The target is a plasmid stabilization protein from Verrucomicrobiota, possibly one domain of it: MKSQPVEYLERIEDDLLQAFDFYDSWLADGAEKFTEKFDDAIRWIEWNPELYPKKYRFYRRVILQRSYYAVYYVIEERVTTVVAVLDMRQEPKRIRQMLEARRKLLRAKRNQKWRR

The starting design is a 94-residue minibinder: EREREGMTEEEREREFERRIEREERRASAIDQLDAFKDESARELIRRGNFRLLFRLYRMRQEFLREHGGESEEEQRRRLRELAREVDREIERAR

Here is the predicted structure of the unmutated complex.
């Protein structure tokens, strides 16, 4: 068990804003409640990145309690990177396609900086 | 649901493209208010302060609900007030 800092793809802001809109339209104080669940999940991921199972290749997934949303992340050498926060009602194939698109963004970001 | 099981590949691809377009559109909408273009706030959010993101989101939604129909001149004064509130939230988030 090895704690690591958590980083976020820039697209995560968009994922969260989308979830905020959904939850606020659905529940009183929905975006606030969603934010609390998201923060809790991140604290667990930071504490033990291997806590949640792999669901596709190297992508790990935590389903947010009493929610349609899940957090997808990858464990890297020194950081754990959140790559998507997605509504689980989508087709599994579409989720995998989204994750591959997000992986391309992560690789591009690492190549610009990692290209040591 | 069951509809996902019966969809053609073309239908799935079209759904995926629509989802991508919605994500791009939402990001743009939030950034249009000057109060939310603050670089310090964006840096904190990029580092994971999503409680700040939620608070700014709520402030924007309340502003639009209460003042979205007002004249541009009236909104400008209120946007300055909102900017001060954003600065206070950023200070608290540091």
């Amino acid at each position: 068990m090895k704690s690591q800092p958590v980083e976020y793809l820039e697209r995560i802001e968009d994922d969260l804003l989308q979830a905020f809109d959904f939850y606020d339209s659905w529940l009183a104080d929905g975006a606030e409640k969603f934010t609390e669940k998201f923060d809790d999940a991140i604290r667990w991921i930071e504490w033990n990145p291997e806590l949640y199972p792999k669901k596709y290749r190297f992508y790990r997934r935590v389903i947010l309690q009493r929610s349609y949303y899940a957090v997808y992340y990858v464990i890297e050498e020194r950081v754990t990177t959140v790559v998507a926060v997605l509504d689980m009602r989508q087709e599994p194939k579409r989720i995998r396609q989204m994750l591959e698109a997000r992986r391309k963004l992560l690789r591009a970001k690492r190549n610009q900086k990692w290209r040591r | 649901e069951r509809e996902r099981e019966g969809m053609t590949e073309e239908e799935r691809e079209r759904e995926f493209e629509r989802r991508i377009e919605r994500e791009e559109r939402r990001a743009s909408a939030i950034d249009q208010l000057d109060a939310f273009k603050d670089e310090s706030a964006r840096e904190l959010i990029r580092r994971g302060n999503f409680r700040l993101l939620f608070r700014l989101y709520r402030m924007r939604q309340e502003f639009l609900r209460e003042h979205g129909g007002e004249s541009e001149e009236e909104q400008r004064r209120r946007l300055r007030e909102l900017a001060r509130e954003v600065d206070r939230e950023i200070e608290r988030a540091r």

The site is mostly helical. On the target, Tyr8, Ile12, Leu16, Leu17, Phe20, Ala31 and Phe38 offer hydrophobic surface among acidic residues such as Glu13, Asp14, Asp21, Asp24 and Glu32. The binder meets it with Ile45 from helix 3 and Phe50, Leu53, Phe54, Tyr57 and Arg58 from helix 4.

Every structure and binding effect here, however plausible, is computed rather than measured. Each variant is built on and compared with the best design so far, called the reference. Mutations always refer to the binder.

Does Ile45Val/Phe54Leu/His67Phe enhance binding? Yes, predicted binding improves, and this becomes the reference. The binder shifts on the site, and Val45 reaches the target's Tyr8 and Ile12 as well as Glu13. Leu54 keeps the old ring's contacts with target Phe20, Ala31 and Glu32 but leaves Thr35, while Phe67 makes no lasting contact. Smaller side chains may let the helices settle better, bringing binder Ala41 and Arg42 against Glu13.

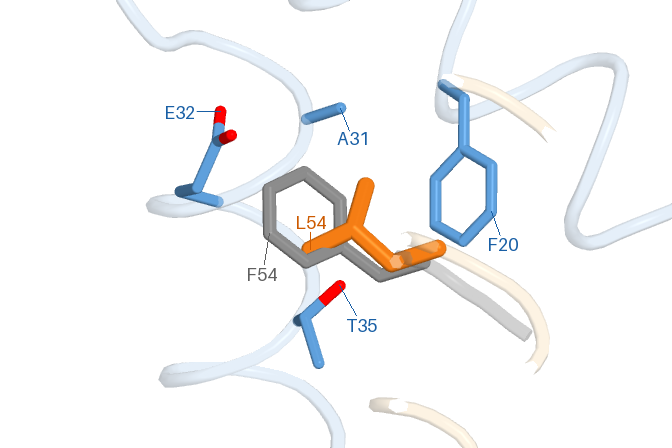
Phe54Leu beside target Phe20, Ala31, Glu32 and Thr35, with the old side chain gray, the new orange and the target's residues blue. In every panel, a dashed line is a polar contact in that particular model; some don't hold up in repeat predictions, and the text doesn't count them.

Which way does Glu23Tyr/Leu54Phe/Tyr57Arg shift affinity? Sharply downward in the prediction, with no reliable binding mode. Position 23 lay outside the interface, but Tyr57 rested on the target's Leu17, Phe20 and Ala31 and hydrogen-bonded to Asp21 and Asp24. Arginine suits those acids in charge, yet probably cannot replace the ring.

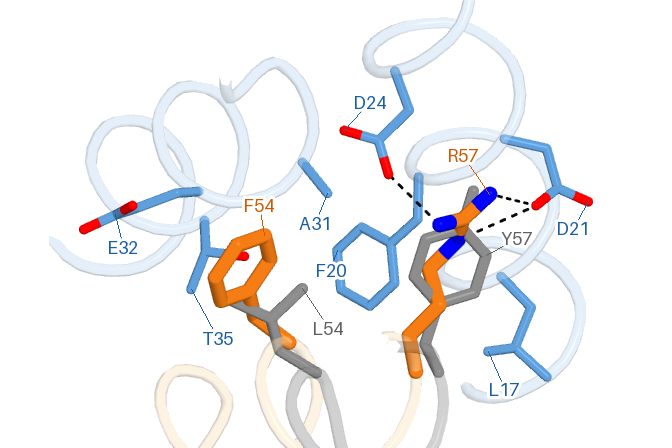
Tyr57Arg and Leu54Phe near target Phe20, Asp21, Asp24 and Glu32.

Does Arg42His/Leu53Phe/Arg58Trp help, hurt or do neither? It hurts predicted binding badly. Trp58 hydrogen-bonds to target Asp24 and lies against Glu32, but lacks the charge for arginine's salt bridges to them. His42 only grazes the target's Glu10 and Glu13, and Phe53's added contact with Glu13 evidently does not compensate.

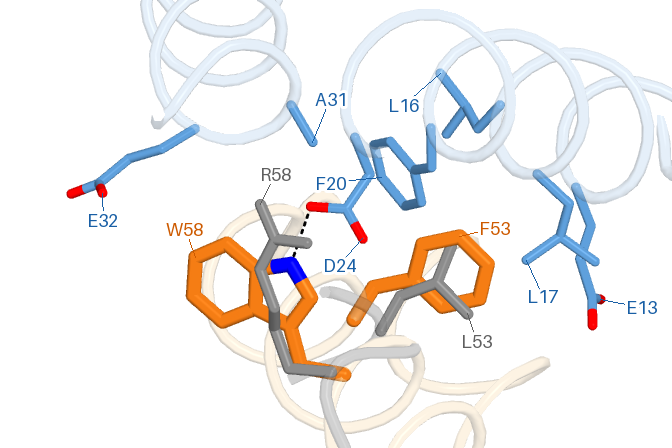
Leu53Phe and Arg58Trp near target Leu16, Phe20, Asp24 and Glu32.

Is Lys37Val/Glu70Leu worth pursuing? Yes, it is predicted to bind better and takes over as the reference. The contacts do not explain why. Val37 has less hold on target Leu17 than the lysine did, Leu70 sits in a loop off the interface, and binder Asp38 now approaches the like-charged target Asp14.

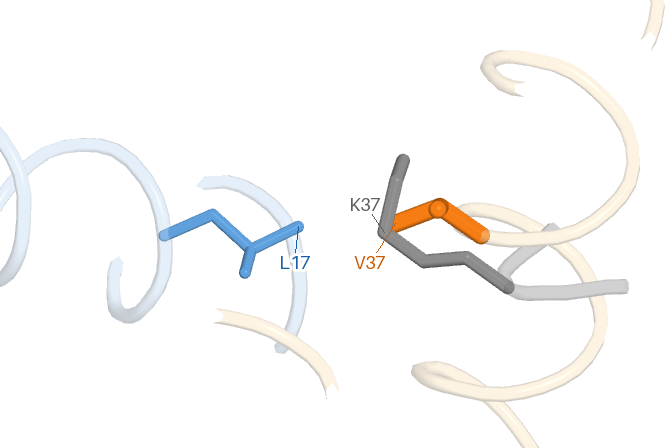
Lys37Val beside target Leu17.

If we make Glu3Arg/Ile20Ala/Gln32Gly, do we lose affinity? Yes, modelled affinity falls. None of these positions holds the target, before or after. Glycine within helix 3 and a smaller side chain in helix 2 might loosen the binder's own fold.

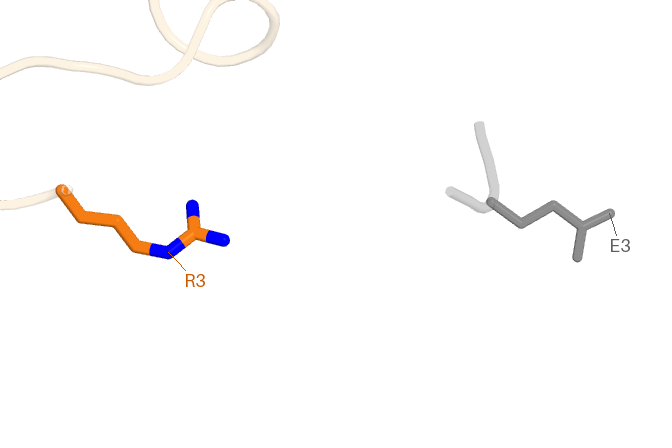
Glu3Arg, with the old binder laid onto the new pose and no target residue close enough to draw.

Does Tyr57Leu/Arg58Gln/Gln61Ala strengthen binding? No, predicted binding is far weaker, and the binder finds no convincing placement. Leucine cannot make tyrosine's hydrogen bonds to target Asp21, glutamine cannot form salt bridges with Asp24 and Glu32, and alanine removes a polar group near Asp21. That likely leaves this acidic patch without partners.

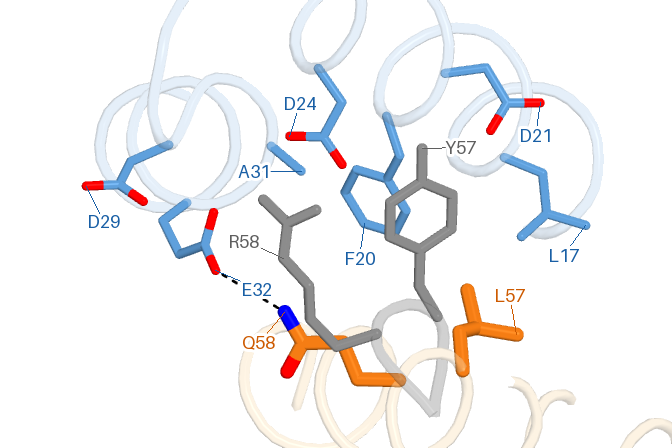
Tyr57Leu and Arg58Gln near target Phe20, Asp21, Asp24 and Glu32.

Where does Ala41Ser/Arg42Glu/Leu54Phe move affinity? Steeply down, by the computation. Ser41 still meets target Glu13, but Glu42 puts negative charge beside Glu10 and Glu13, where repulsion is likely. Phe54 trades the target's Phe20 for Thr35, and binder Arg58 loses its salt bridge to Glu32.

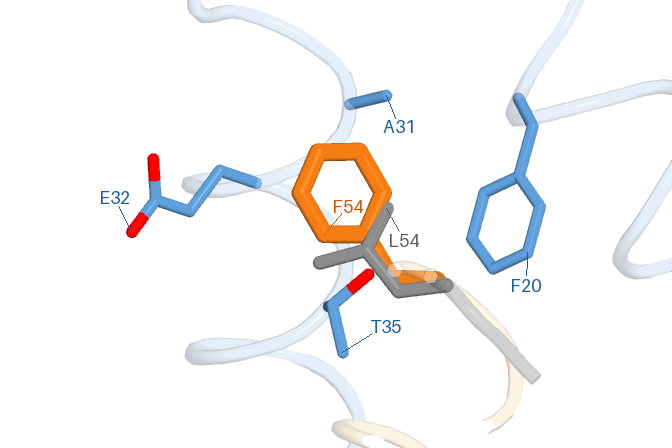
Leu54Phe among target Phe20, Ala31, Glu32 and Thr35.

Is Arg42Asn/Phe50Trp/Gln61Leu helpful, harmful or neutral? Very harmful in the model, which cannot dock it with confidence. Phe50 fitted against the target's Tyr8, Leu16 and Phe38, and tryptophan may be too bulky there. Asn42 and Leu61 also remove a positive charge near target Glu13 and a polar group near Asp21.

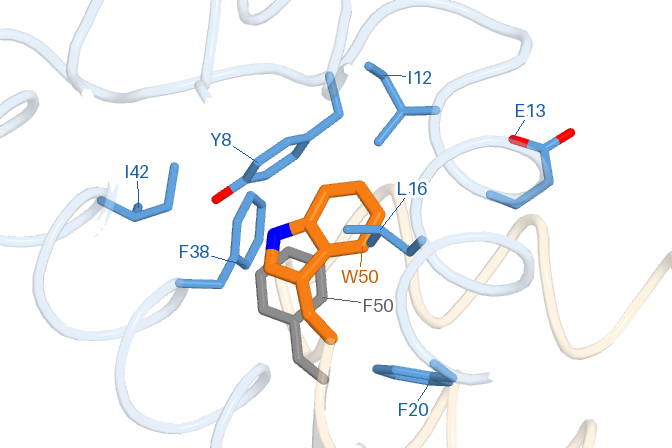
Phe50Trp laid onto the earlier design's pose, near target Tyr8, Leu16 and Phe38.

Is Ala41Pro/Val45Ala/Leu53Met worth taking further? No, it is expected to bind much worse. Ala45 only brushes target Tyr8 and gives up Ile12 and Glu13, while Met53 leaves Phe20 for Glu13 and Leu17. Pro41 still touches Glu13, but proline may distort helix 3.

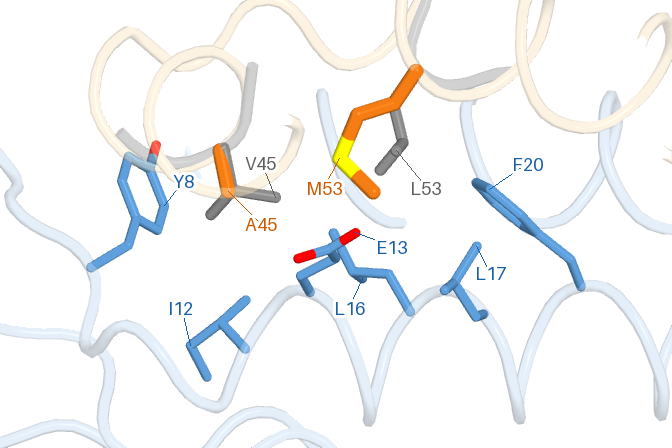
Leu53Met and Val45Ala near target Tyr8, Ile12, Leu16 and Phe20.

Does Val45Leu/Tyr57Leu/Arg58Phe cost us affinity? Yes, predicted affinity plunges, and no dependable complex emerges. Purely hydrophobic residues at 57 and 58 cannot supply the former hydrogen bonds and salt bridges to target Asp21, Asp24 and Glu32. Leu45 may also crowd the spot valine filled.

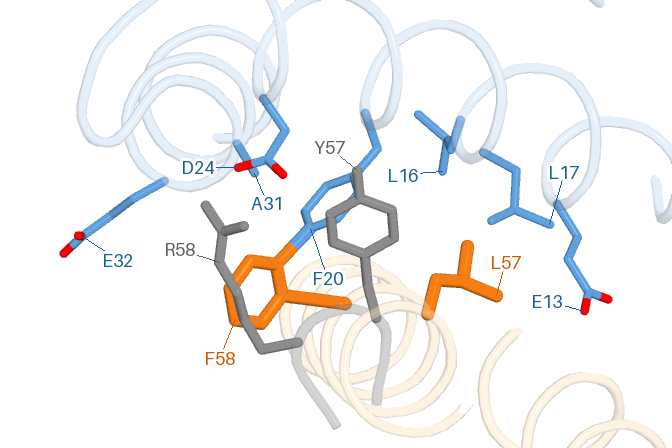
Tyr57Leu and Arg58Phe near target Phe20, Asp24 and Glu32.

Does Arg42Lys/Val45Arg/Phe50Leu improve binding? No, computed binding deteriorates severely and the pose becomes uncertain. Lys42 keeps its charge, but Arg45 puts a long, charged chain where valine met target Tyr8 and Ile12. Leu50 drops the ring that lay against Tyr8 and Phe38, so this hydrophobic corner probably suffers from both sides.

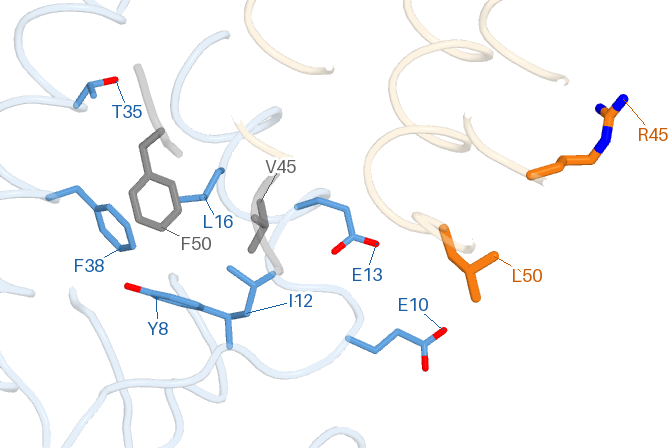
Phe50Leu and Val45Arg laid onto the earlier design's pose, near target Tyr8, Ile12 and Phe38.

In which direction does Asp38Thr/Leu53Val/Tyr57Leu push affinity? Far downward in the model, again without a trustworthy pose. Thr38 removes a negative charge near target Asp14, which ought to be welcome. But valine may be too short to reach Leu16 and Phe20 as Leu53 did, and Leu57 again forfeits tyrosine's ring and hydroxyl.

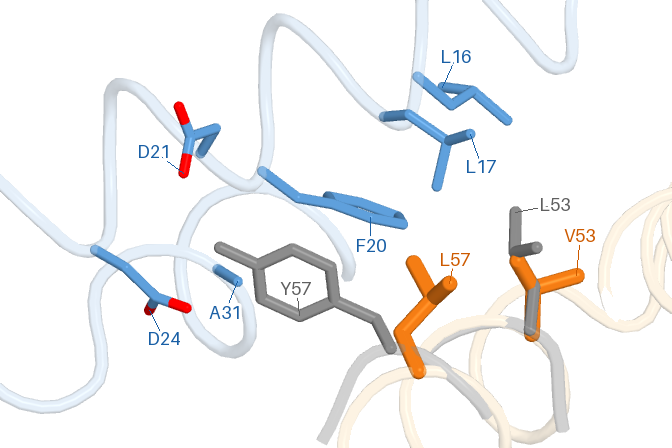
Tyr57Leu and Leu53Val near target Leu16, Phe20 and Asp21.

How does Phe50Ile/Leu53Arg rate? It hurts predicted binding considerably. Ile50 loses the target's Tyr8 and picks up Thr35, while Arg53 leaves Leu16 and lays a charged side chain against Leu17 and Phe20. Binder Arg51 gains a salt bridge to target Asp39, apparently a poor trade for the hydrophobic fit.

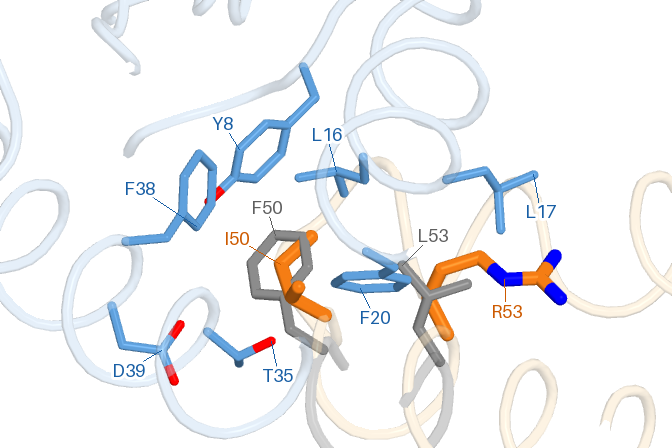
Phe50Ile and Leu53Arg near target Tyr8, Leu16, Phe20 and Thr35.

Is Glu9Pro/Glu91Asp worth keeping? Not for binding, which is predicted to be about the same, so the reference stays. These positions, in helices 2 and 5, have no stable contact with the target in either design.

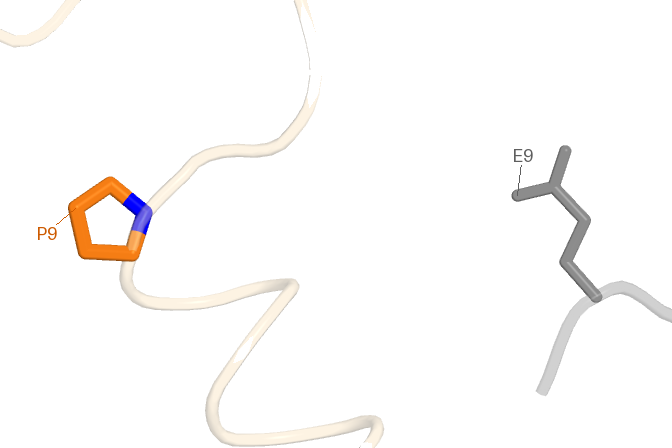
Glu9Pro, with the old binder laid onto the new pose and no target residue within drawing range.

If we make Ala41Arg/Arg42Ala, do we give up affinity? Yes, predicted affinity drops. Arg41 forms a salt bridge with target Glu13 and reaches Leu17, but Ala42 hardly meets Glu13, and binder Tyr57 loses packing against Leu17 and Asp21. Moving the arginine by one residue may disturb more than the new bridge repays.

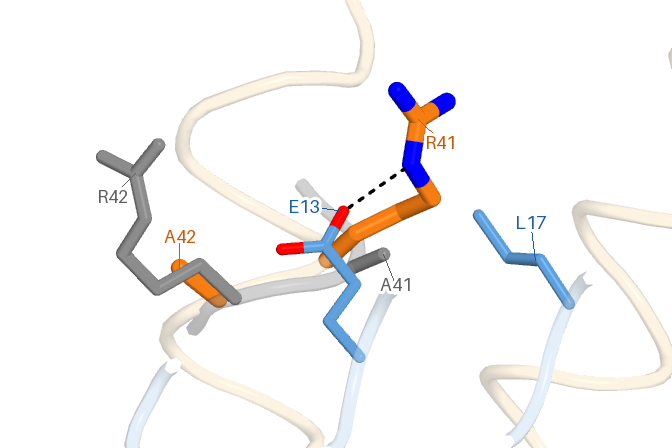
Ala41Arg and Arg42Ala beside target Glu13 and Leu17.

Does Ala41Arg/Phe50Ile/Tyr57Ser enhance binding? No, modelled binding is greatly reduced. Arg41 again pairs with target Glu13, and Ile50 again swaps Tyr8 for Thr35. Ser57 has a hydroxyl but seemingly lacks the reach to use it, losing tyrosine's hydrogen bonds to Asp21 and its packing on Phe20.

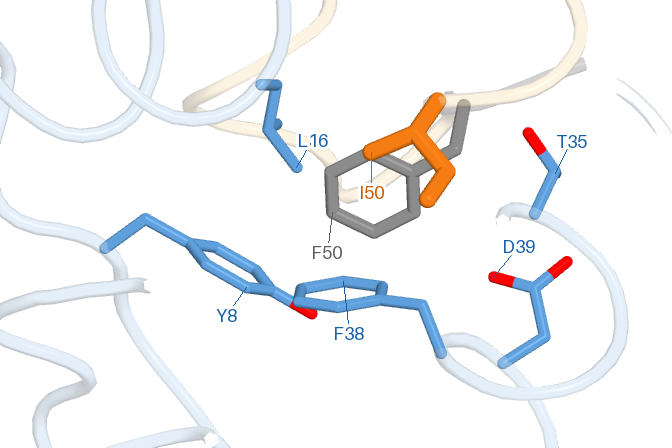
Phe50Ile near target Tyr8, Leu16, Thr35 and Phe38.

Which way does Phe50Ile/Leu53Met/Gln61Ala take affinity? A long way down, according to the prediction. The binder moves, and none of the mutated residues keeps hold of the target. Phe50 and Leu53 both lay against target Leu16, so changing them together plausibly removes the central anchor.

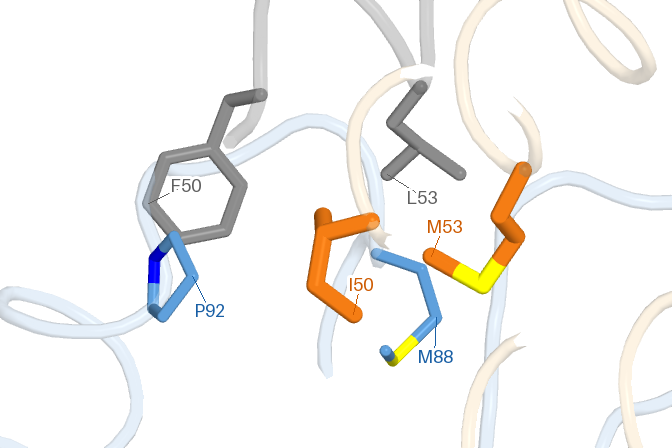
Phe50Ile and Leu53Met, with the old binder laid onto the new pose, near target Met88 and Pro92.

Does Ser28Thr/Asp38Leu/Leu82Phe help, hurt or change nothing? It helps predicted binding and becomes the reference. Asp38 sat close to the target's equally negative Asp14, whereas Leu38 rests against Glu13. Relieving that repulsion is the likeliest explanation, although Thr28 and Phe82, both off the interface, could contribute through the fold.

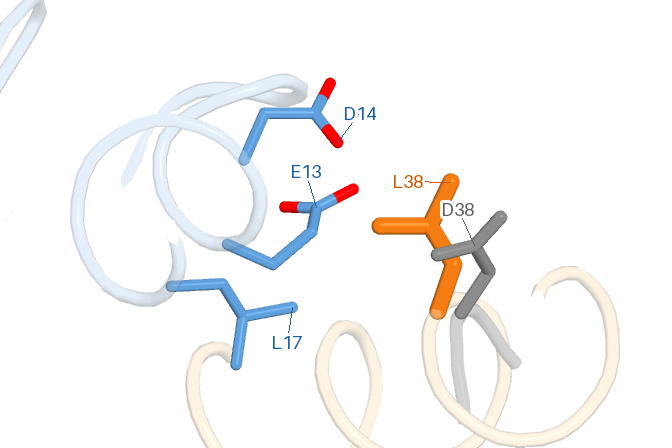
Asp38Leu near target Glu13, Asp14 and Leu17.

Is Arg42Glu/Leu54His/Arg58Glu worth pursuing? No, it is predicted to bind far worse, with no credible pose. In the reference, Arg42 forms a salt bridge with target Glu13, and Arg58 with Asp24 and Glu32. Glutamates presumably turn those attractions into repulsions, while His54 replaces a hydrophobic contact at Ala31 with a polar ring.

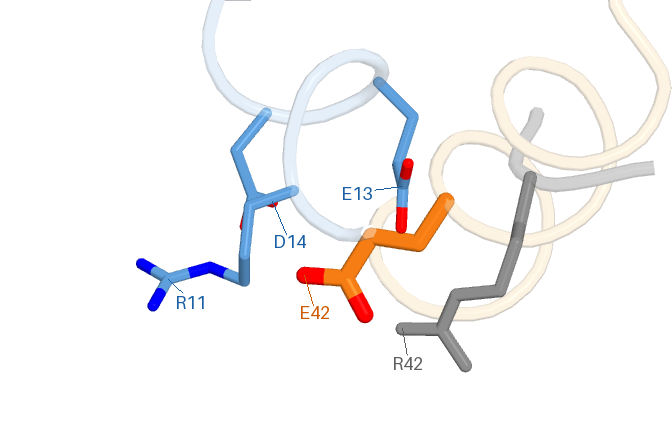
Arg42Glu laid onto the earlier design's pose, near target Arg11, Glu13 and Asp14.

The best design overall carries Ser28Thr/Lys37Val/Asp38Leu/Ile45Val/Phe54Leu/His67Phe/Glu70Leu/Leu82Phe. It has a confidently modelled interface and is predicted to bind far better than the start: EREREGMTEEEREREFERRIEREERRATAIDQLDAFVLESARELVRRGNFRLLLRLYRMRQEFLREFGGLSEEEQRRRLREFAREVDREIERAR

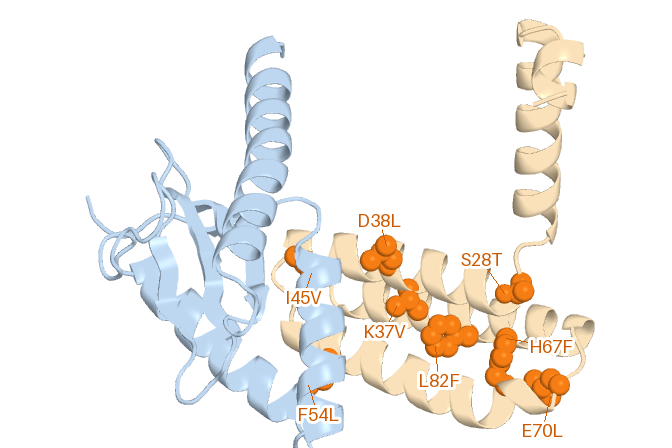
The final complex, target pale blue and binder pale orange, with side chains that differ from the start as orange spheres.

The predictions favor a closely fitted hydrophobic center. That means valine at binder position 45 against target Tyr8 and Ile12, phenylalanine at 50 against Tyr8, Leu16 and Phe38, leucine at 53 against Leu16 and Phe20, and leucine at 54 against Ala31. Tyrosine at 57 does two jobs, covering the target's Phe20 and hydrogen-bonding to Asp21 and Asp24.

Around that center, they favor partners for the target's acids: arginine at binder position 42 for Glu13, arginine at 58 for Asp24 and Glu32, glutamine at 61 for Asp24, and an uncharged leucine at 38. They disfavor negative charge at 38, 42 or 58, arginine at 45 or 53, and any tested replacement of Phe50 or Tyr57. Because mutations always came in groups, each single-position preference remains an inference.